Substitutions in a minibinder against a restriction endonuclease

The target, a restriction endonuclease or one domain of it: MPIKKISFSEQKPFIELADKMLSLNERLKEIQDDLAEKARIEKEIRETDKEIDKLVYELYGLAEGEIKIVEES

The starting binder, 72 residues long: SSELKEILIMTFVKITIITVLFNPEAISKESVKTTFGELLEKVKKNLGPKSTRRAKNLLTIAFKIFEKLKSQ

Predicted complex (target, then binder):
Amino acid sequence: MPIKKISFSEQKPFIELADKMLSLNERLKEIQDDLAEKARIEKEIRETDKEIDKLVYELYGLAEGEIKIVEES
Amino acid sequence: SSELKEILIMTFVKITIITVLFNPEAISKESVKTTFGELLEKVKKNLGPKSTRRAKNLLTIAFKIFEKLKSQ
Repeated sequence: MPIKKISFSEQKPFIELADKMLSLNERLKEIQDDLAEKARIEKEIRETDKEIDKLVYELYGLAEGEIKIVEES
Repeated sequence: SSELKEILIMTFVKITIITVLFNPEAISKESVKTTFGELLEKVKKNLGPKSTRRAKNLLTIAFKIFEKLKSQ
């Protein structure tokens, strides 16, 4: 695998989480009177946000580490 | 609510970062700089200083990675 194409083959989980976040927001806008379902969706939005953060930090760690190794050799 | 607004705006920042870093050859350094600047301004206009600092940190790291990938 070429170095400049650092393994972003795992981009699909980011795309799926982003799509999920957008879908949850749209569902939230559609719900008027079901407070329990509204609360469940809001919780899922917060949990999805934490998952996205985890993947961003993992992406930064992997990409930064590989760049550092190349530059030091 | 304001928490959800923050989450959604910050999600947009994170998605943009991922999109840029996935295919750095498809976008110029100048375009990334402009796009990241506009994102930071959107955060500043819509959210408070804590969120702005977080967005700036995320975008700064992303730009450093982009420059390294682009220069290879």

The site was a largely helical face of the target. In the starting complex, binder helix 1 lay along nonpolar target residues such as F14, M21, I45, V56 and L59, and near the charged R46, D49 and D53. Binder helix 3 crossed the region around target Y60.

All structures and binding effects were computed, and none was measured. Each mutant was built on the best design so far, which we will call the baseline, and compared with it.

1. We began with L8Q in helix 1, where the leucine rested against target M21 and N25. Predicted binding was improved, and this mutant became the baseline. The glutamine gave up M21 but stayed against N25 and formed a hydrogen bond with it. Pairing one amide with another may have helped, although that does not mean the position required a polar residue.

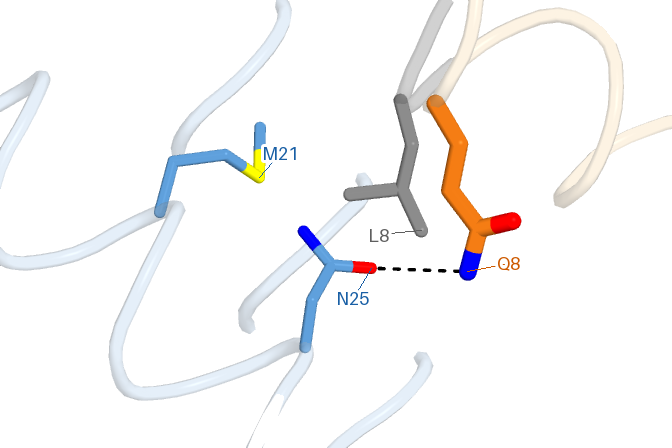
L8Q beside target M21 and N25, with the old side chain in gray, the new one in orange and target residues in blue. Dashes in these pictures mark polar contacts in a single prediction; the text counts only contacts that most of the models share.

2. Next came I17L/L21A, a turn apart on helix 1. Binder I17 touched target Y60, and binder L21 touched target L59 and Y60. The predicted effect was positive, so both substitutions were carried forward. L17 kept the Y60 contact and added a backbone hydrogen bond to it, while A21 still reached both neighbors. The whole binder shifted: its N57, L58 and I61 gained target I69, V70 and L62, respectively. Binder L58 lost its backbone hydrogen bond to Y60, I61 left Y60, and I18 left target F14. A smaller residue at 21 and a differently branched one at 17 may have let the helices settle better, but we could not divide the credit.

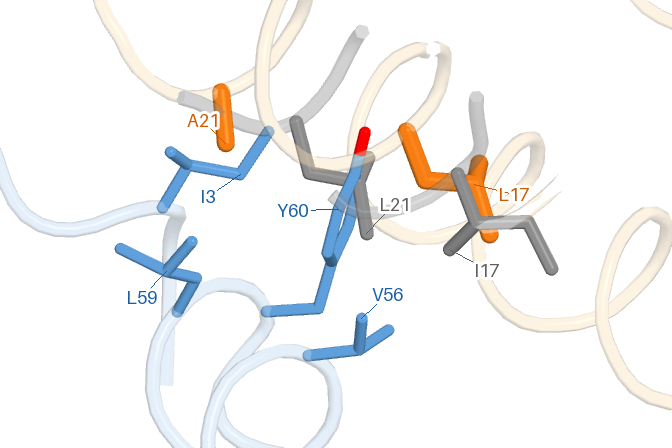
I17L and L21A with target I3, V56, L59 and Y60.

3. K56N replaced a helix 3 lysine that had no lasting contact with the target. Predicted binding was essentially unchanged, and the baseline stayed. The asparagine found no partner either, which probably explains why losing the charge mattered so little.

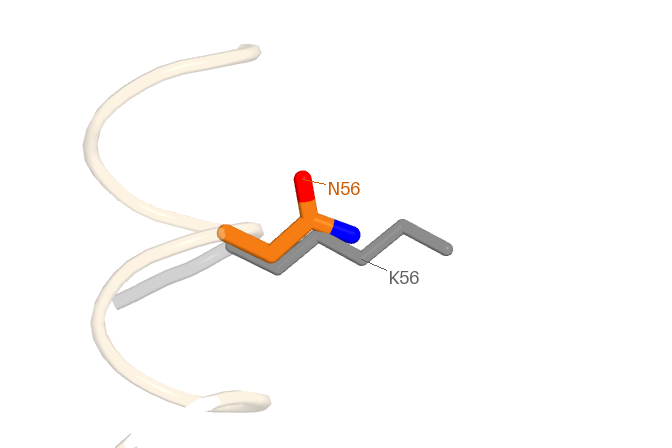
K56N, with no target residue near enough to be drawn.

4. In L17E/K50M, the leucine had been lying on target Y60 with its backbone hydrogen bond, and the helix 3 lysine only grazed target S73. This mutant was a far poorer predicted binder and was dropped. Its placement on the target was too uncertain for us to read new contacts. A carboxylate is costly to bury against an aromatic ring, so L17E was the likelier cause, though it was not tested alone.

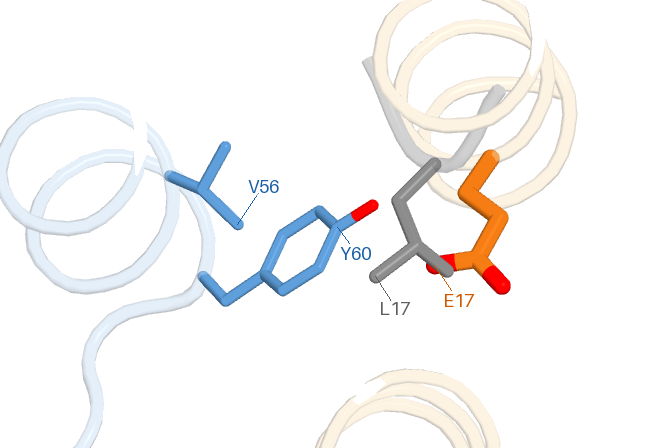
L17E with target V56 and Y60.

5. F22L changed the end of helix 1, where the phenylalanine met target I6, Q11 and F14. The predicted effect was neutral, and the baseline kept F22. Leucine lost I6 but held Q11 and F14. Apparently a smaller nonpolar side chain covered enough of this patch, and the ring was dispensable.

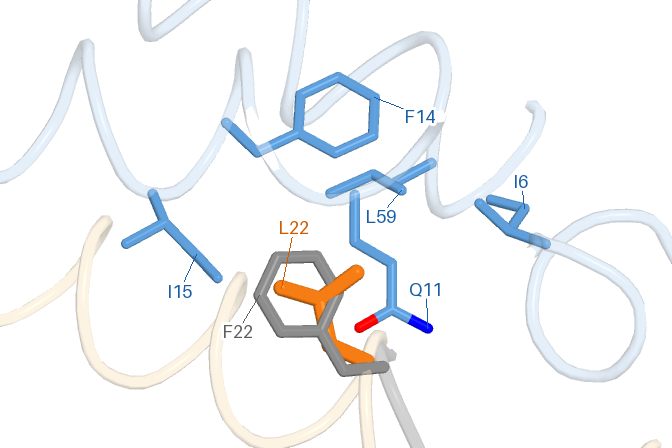
F22L among target I6, Q11, F14, I15 and L59.

6. A26K fell in the loop after helix 1, at an alanine with no consistent partner on the target. The mutant was predicted to bind about as well as the baseline and was not kept. The lysine also stayed clear of the target, so its length and charge presumably had little to act on.

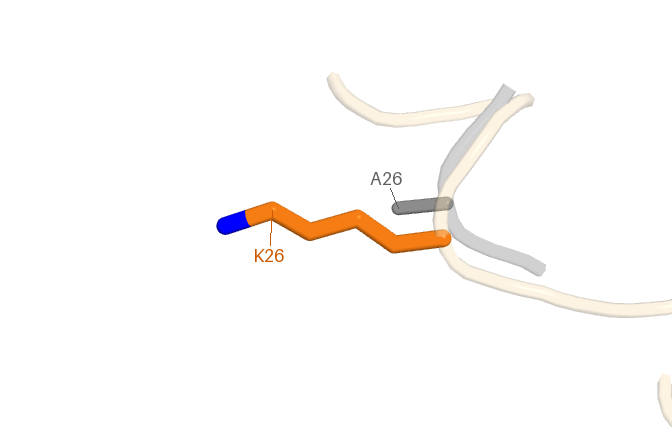
A26K, with no target residue close enough to show.

7. Q8F exchanged the glutamine that hydrogen-bonded to target N25 for an aromatic residue. Predicted binding hardly moved, and Q8 stayed. The ring lay against target M21, N25 and I45. Elsewhere, binder I15 and I18 gained target F14 and binder L69 gained target M1, while binder T11 lost target M21 and binder I15 lost target A18. Broader packing may have made up for the missing hydrogen bond, suggesting that there was more than one way to fill this position.

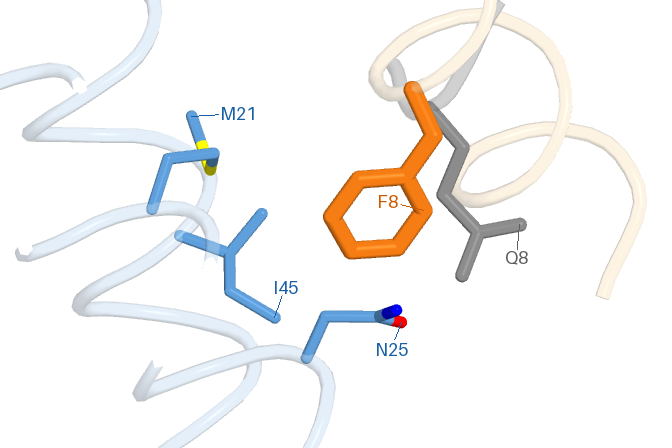
Q8F with target M21, N25 and I45.

8. K14L lay in the middle of helix 1. The lysine formed salt bridges with target D49 and D53 and leaned on target I52 and V56. The substitution was predicted to weaken binding severely and was discarded. No reliable binding arrangement emerged. Lysine suits such a spot because its hydrocarbon stem can cover nonpolar residues while its charged tip reaches the acids. Leucine offers only the nonpolar part, and probably left the aspartates without a partner. Here the loss could be assigned to a single substitution.

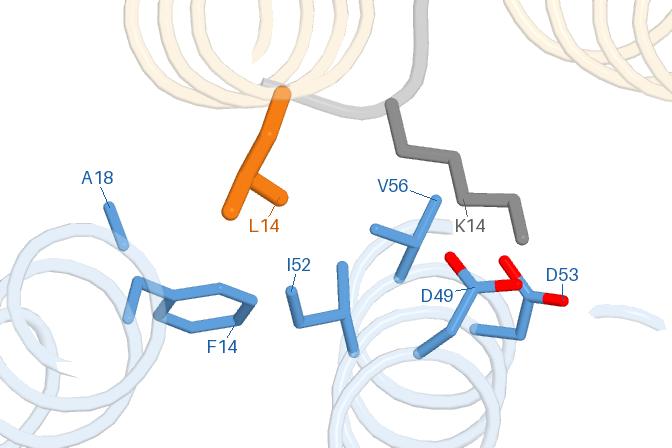
K14L surrounded by target F14, A18, D49, I52, D53 and V56.

9. L58V/F66M altered helix 3, where L58 touched target V70 and F66 touched target I3. Predicted binding was greatly reduced, and neither substitution was kept. V58 still reached V70, M66 now met target Y60, and binder I18 and F22 gained target F14 and L59, respectively. These contacts did not explain the loss. Valine is shorter than leucine and less favorable in a helix, and removing a ring could have disturbed the binder's own packing, but both ideas remained conjecture.

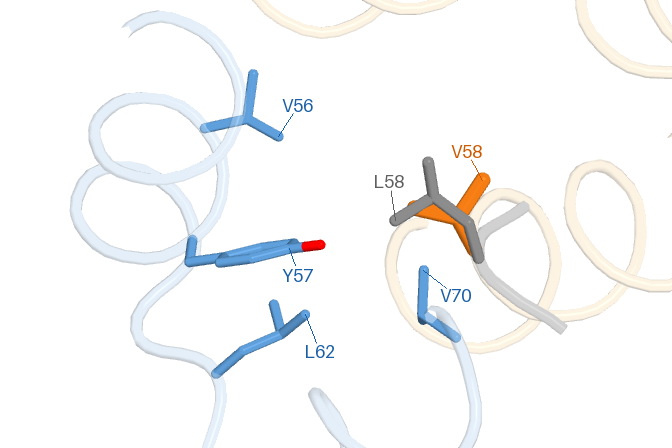
L58V with target V56, Y57, L62 and V70.

10. Then came L17M/R54W/A62Y. Binder L17 and A62 both sat against target Y60, and binder R54 lay on target V70. The predicted effect was strongly negative, leaving the baseline in place. The complex was too uncertain to inspect for contacts. Tyrosine in place of a small alanine could have crowded Y60, especially with a flexible methionine arriving at the same ring, but the bulky tryptophan could also have been responsible.

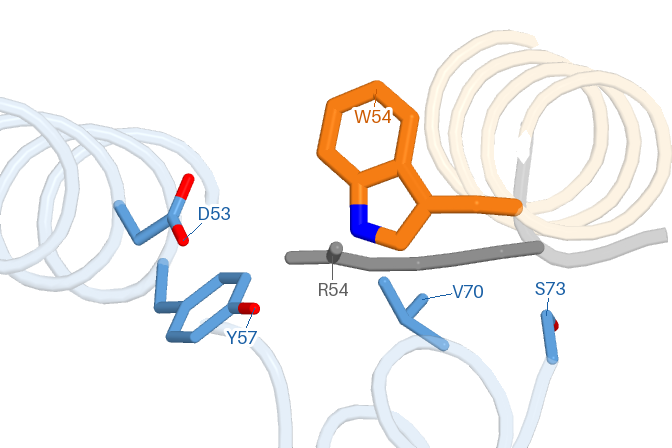
R54W with target D53, Y57, V70 and S73.

11. L17Y/K50Q/R53S changed the leucine on target Y60 along with two basic residues of helix 3. Of those, R53 rested on target S73 and K50 only brushed it. The mutant was predicted to bind much more weakly and was set aside. It had no well-defined position on the target. Tyrosine may have been too large for the space leucine filled, although removing positive charge near an acidic stretch of the target offered another explanation.

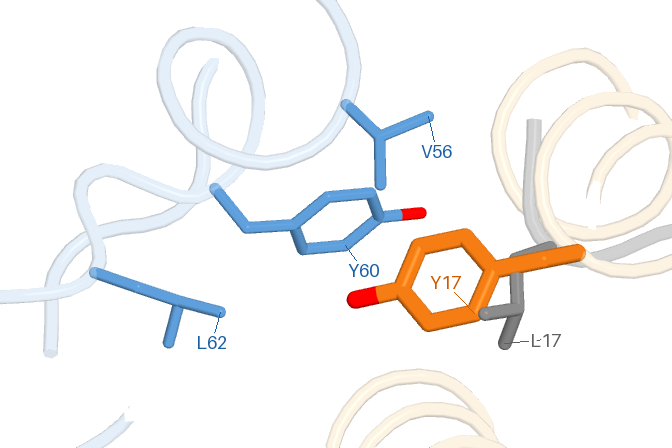
L17Y with target V56, Y60 and L62.

12. I61F enlarged a helix 3 residue that contacted target L62 and E66. Predicted binding was about the same, so I61 remained. The phenylalanine kept E66, left L62 and reached target I69 and V70, while binder E25 picked up target K5. This looked like a trade of one nonpolar patch for another, at a position with room for a ring.

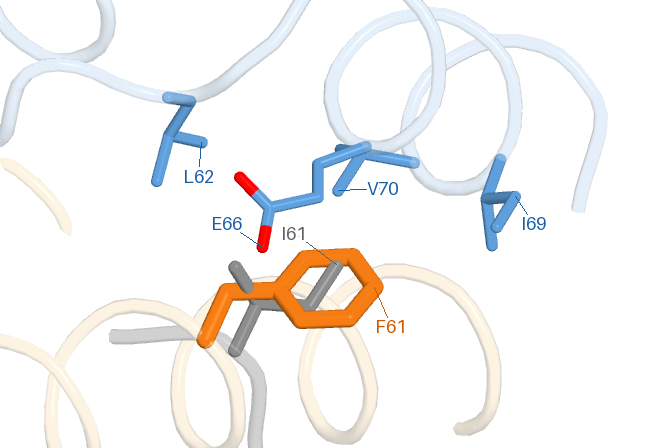
I61F with target L62, E66, I69 and V70.

13. In V20Y/R53T/R54F, binder V20 had been just in reach of target Y60, R53 on target S73 and R54 on target V70. This was a poorer predicted binder, and it was not adopted. Y20 remained marginal, T53 kept S73, and F54 touched V70 and S73. Binder L58 gained target V56, and the start of helix 1 rearranged. There, binder E3 and I7 stopped packing against target R46, L4 moved from target E42 to K29, and E3 came close to the like-charged E42. That repulsion, or the loss of both arginines, may have contributed.

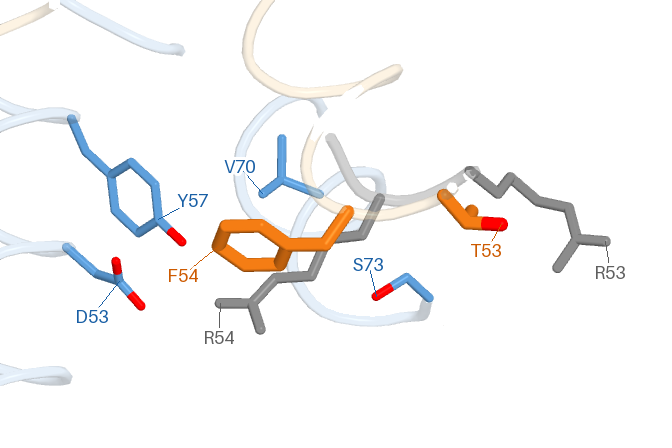
R53T and R54F with target D53, Y57, V70 and S73.

14. L17I/F22K/T34I involved the leucine on target Y60, the phenylalanine on target I6, Q11 and F14, and a helix 2 threonine with no regular target contact. Predicted binding fell sharply, and the baseline stood. No trustworthy placement was found. Isoleucine had occupied position 17 in the starting design, so suspicion fell more on the charge that F22K brought to a mostly nonpolar patch. However, that earlier isoleucine had been paired with binder L21, and it might have fitted less well beside A21.

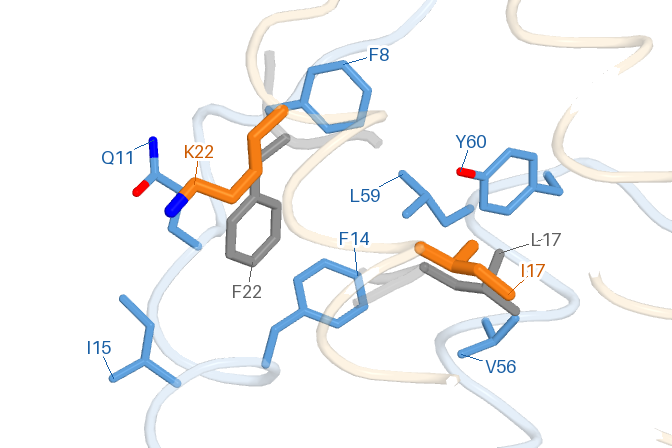
L17I and F22K with target F8, Q11, F14, I15, V56, L59 and Y60.

15. E3N/K14V/F22Y spanned helix 1. Binder E3 formed a salt bridge with target R46, K14 bridged target D49 and D53 while lying on I52 and V56, and F22 met target I6, Q11 and F14. The combination was predicted to weaken binding drastically and was rejected. Again, the binder could not be placed with confidence. Given mutant 8, losing the lysine was probably enough, so we learned little about the other two substitutions.

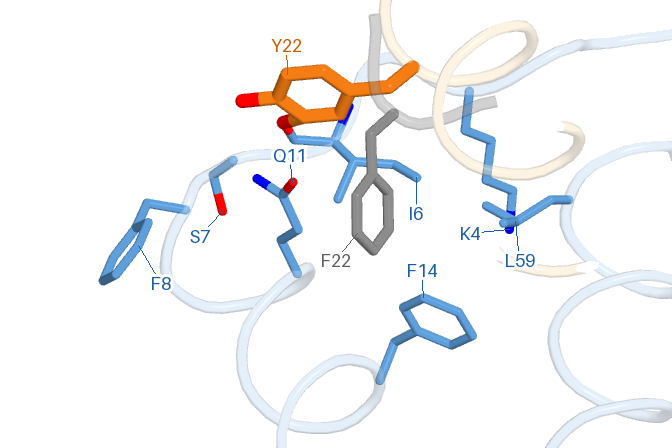
F22Y with target K4, I6, S7, F8, Q11, F14 and L59.

16. I15W put a large ring on helix 1 where the isoleucine touched target A18. Predicted binding was effectively unchanged, and the substitution was not retained. Tryptophan spread over target F14, I15 and A18. Binder L4, K14 and I18 gained packing against target I45, D53 and F14, respectively, while binder T11 lost target M21. There was evidently room here, but covering more surface brought no clear predicted benefit.

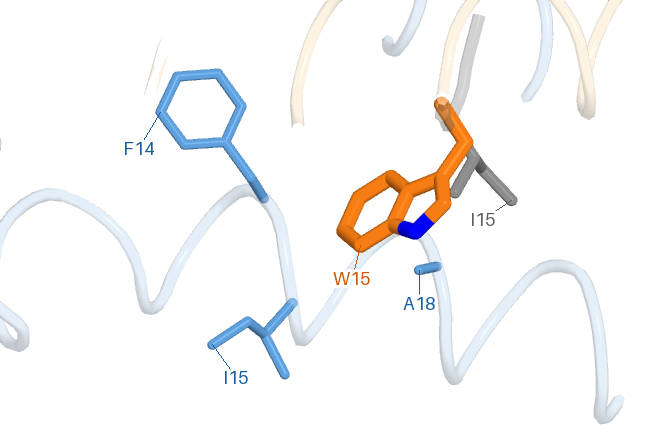
I15W with target F14, I15 and A18.

17. I15F/F22L/L69K changed the isoleucine on target A18, the phenylalanine on target I6, Q11 and F14, and a helix 3 leucine on target I3. The mutant was predicted to bind more tightly and became the baseline, with all three substitutions. F15 lay against target F14, A18 and I52, L22 met target F14 and L59, and K69 only skimmed target L59 and Y60. Binder I18 and T19 also gained target F14, and L4 gained target I45, while T11 lost target M21. Closer packing around target F14 was a plausible reason, with F15 reaching I52 as tryptophan had not. F22L alone had been neutral, and neither of the others was isolated, so the gain belonged to the combination.

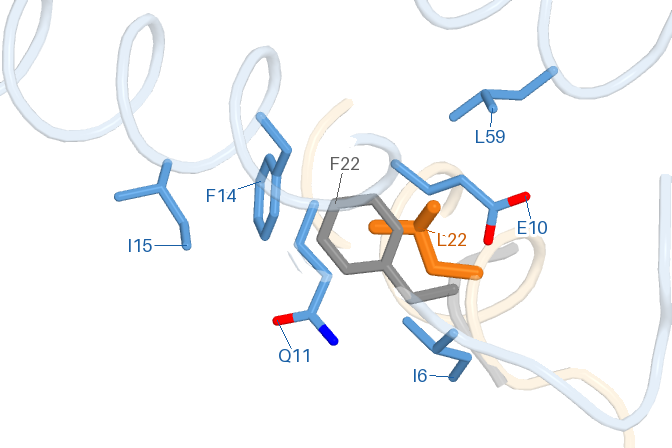
F22L with target I6, E10, Q11, F14, I15 and L59.

Mutant 17 was the best design overall. It carried L8Q/I15F/I17L/L21A/F22L/L69K, had a confidently modelled interface, and was a far better predicted binder than the starting design.

Its sequence: SSELKEIQIMTFVKFTLITVALNPEAISKESVKTTFGELLEKVKKNLGPKSTRRAKNLLTIAFKIFEKKKSQ

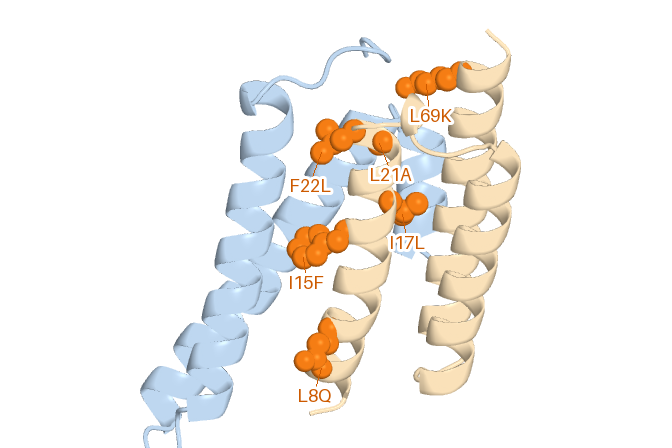
The whole final complex, with the target in pale blue, the binder in pale orange and the side chains that differ from the start as orange spheres.

So what did this target want from a binder? Most clearly, the predictions favored lysine at binder position 14, lying over target I52 and V56 and pairing with D49 and D53. Beside it, they favored nonpolar binder residues F15, I18 and L22 around target F14. At target Y60 they favored leucine at binder 17 and alanine at 21, with binder A62 and I65 alongside. Every mutant that replaced L17 was a much poorer predicted binder, though each carried other substitutions too.

Toward one end of the interface, binder E3 paired with target R46 while L4 and I7 covered target I45. At the other, binder R54 and L58 lay on target V70, and binder R53, R54 and N57 met target S73. Position 8 did better with glutamine than leucine and accepted phenylalanine, although Q8 was not among the final contacts. Position 61 tolerated a ring, and substitutions at 26 and 56, away from the target, made little difference.

The predictions argued most firmly against a nonpolar replacement for binder K14. More tentatively, since the evidence came from combined substitutions, they disfavored charge at binder 17 or 22, extra bulk at 17 or 62, removing the arginines at 53 and 54, and making L58V/F66M together.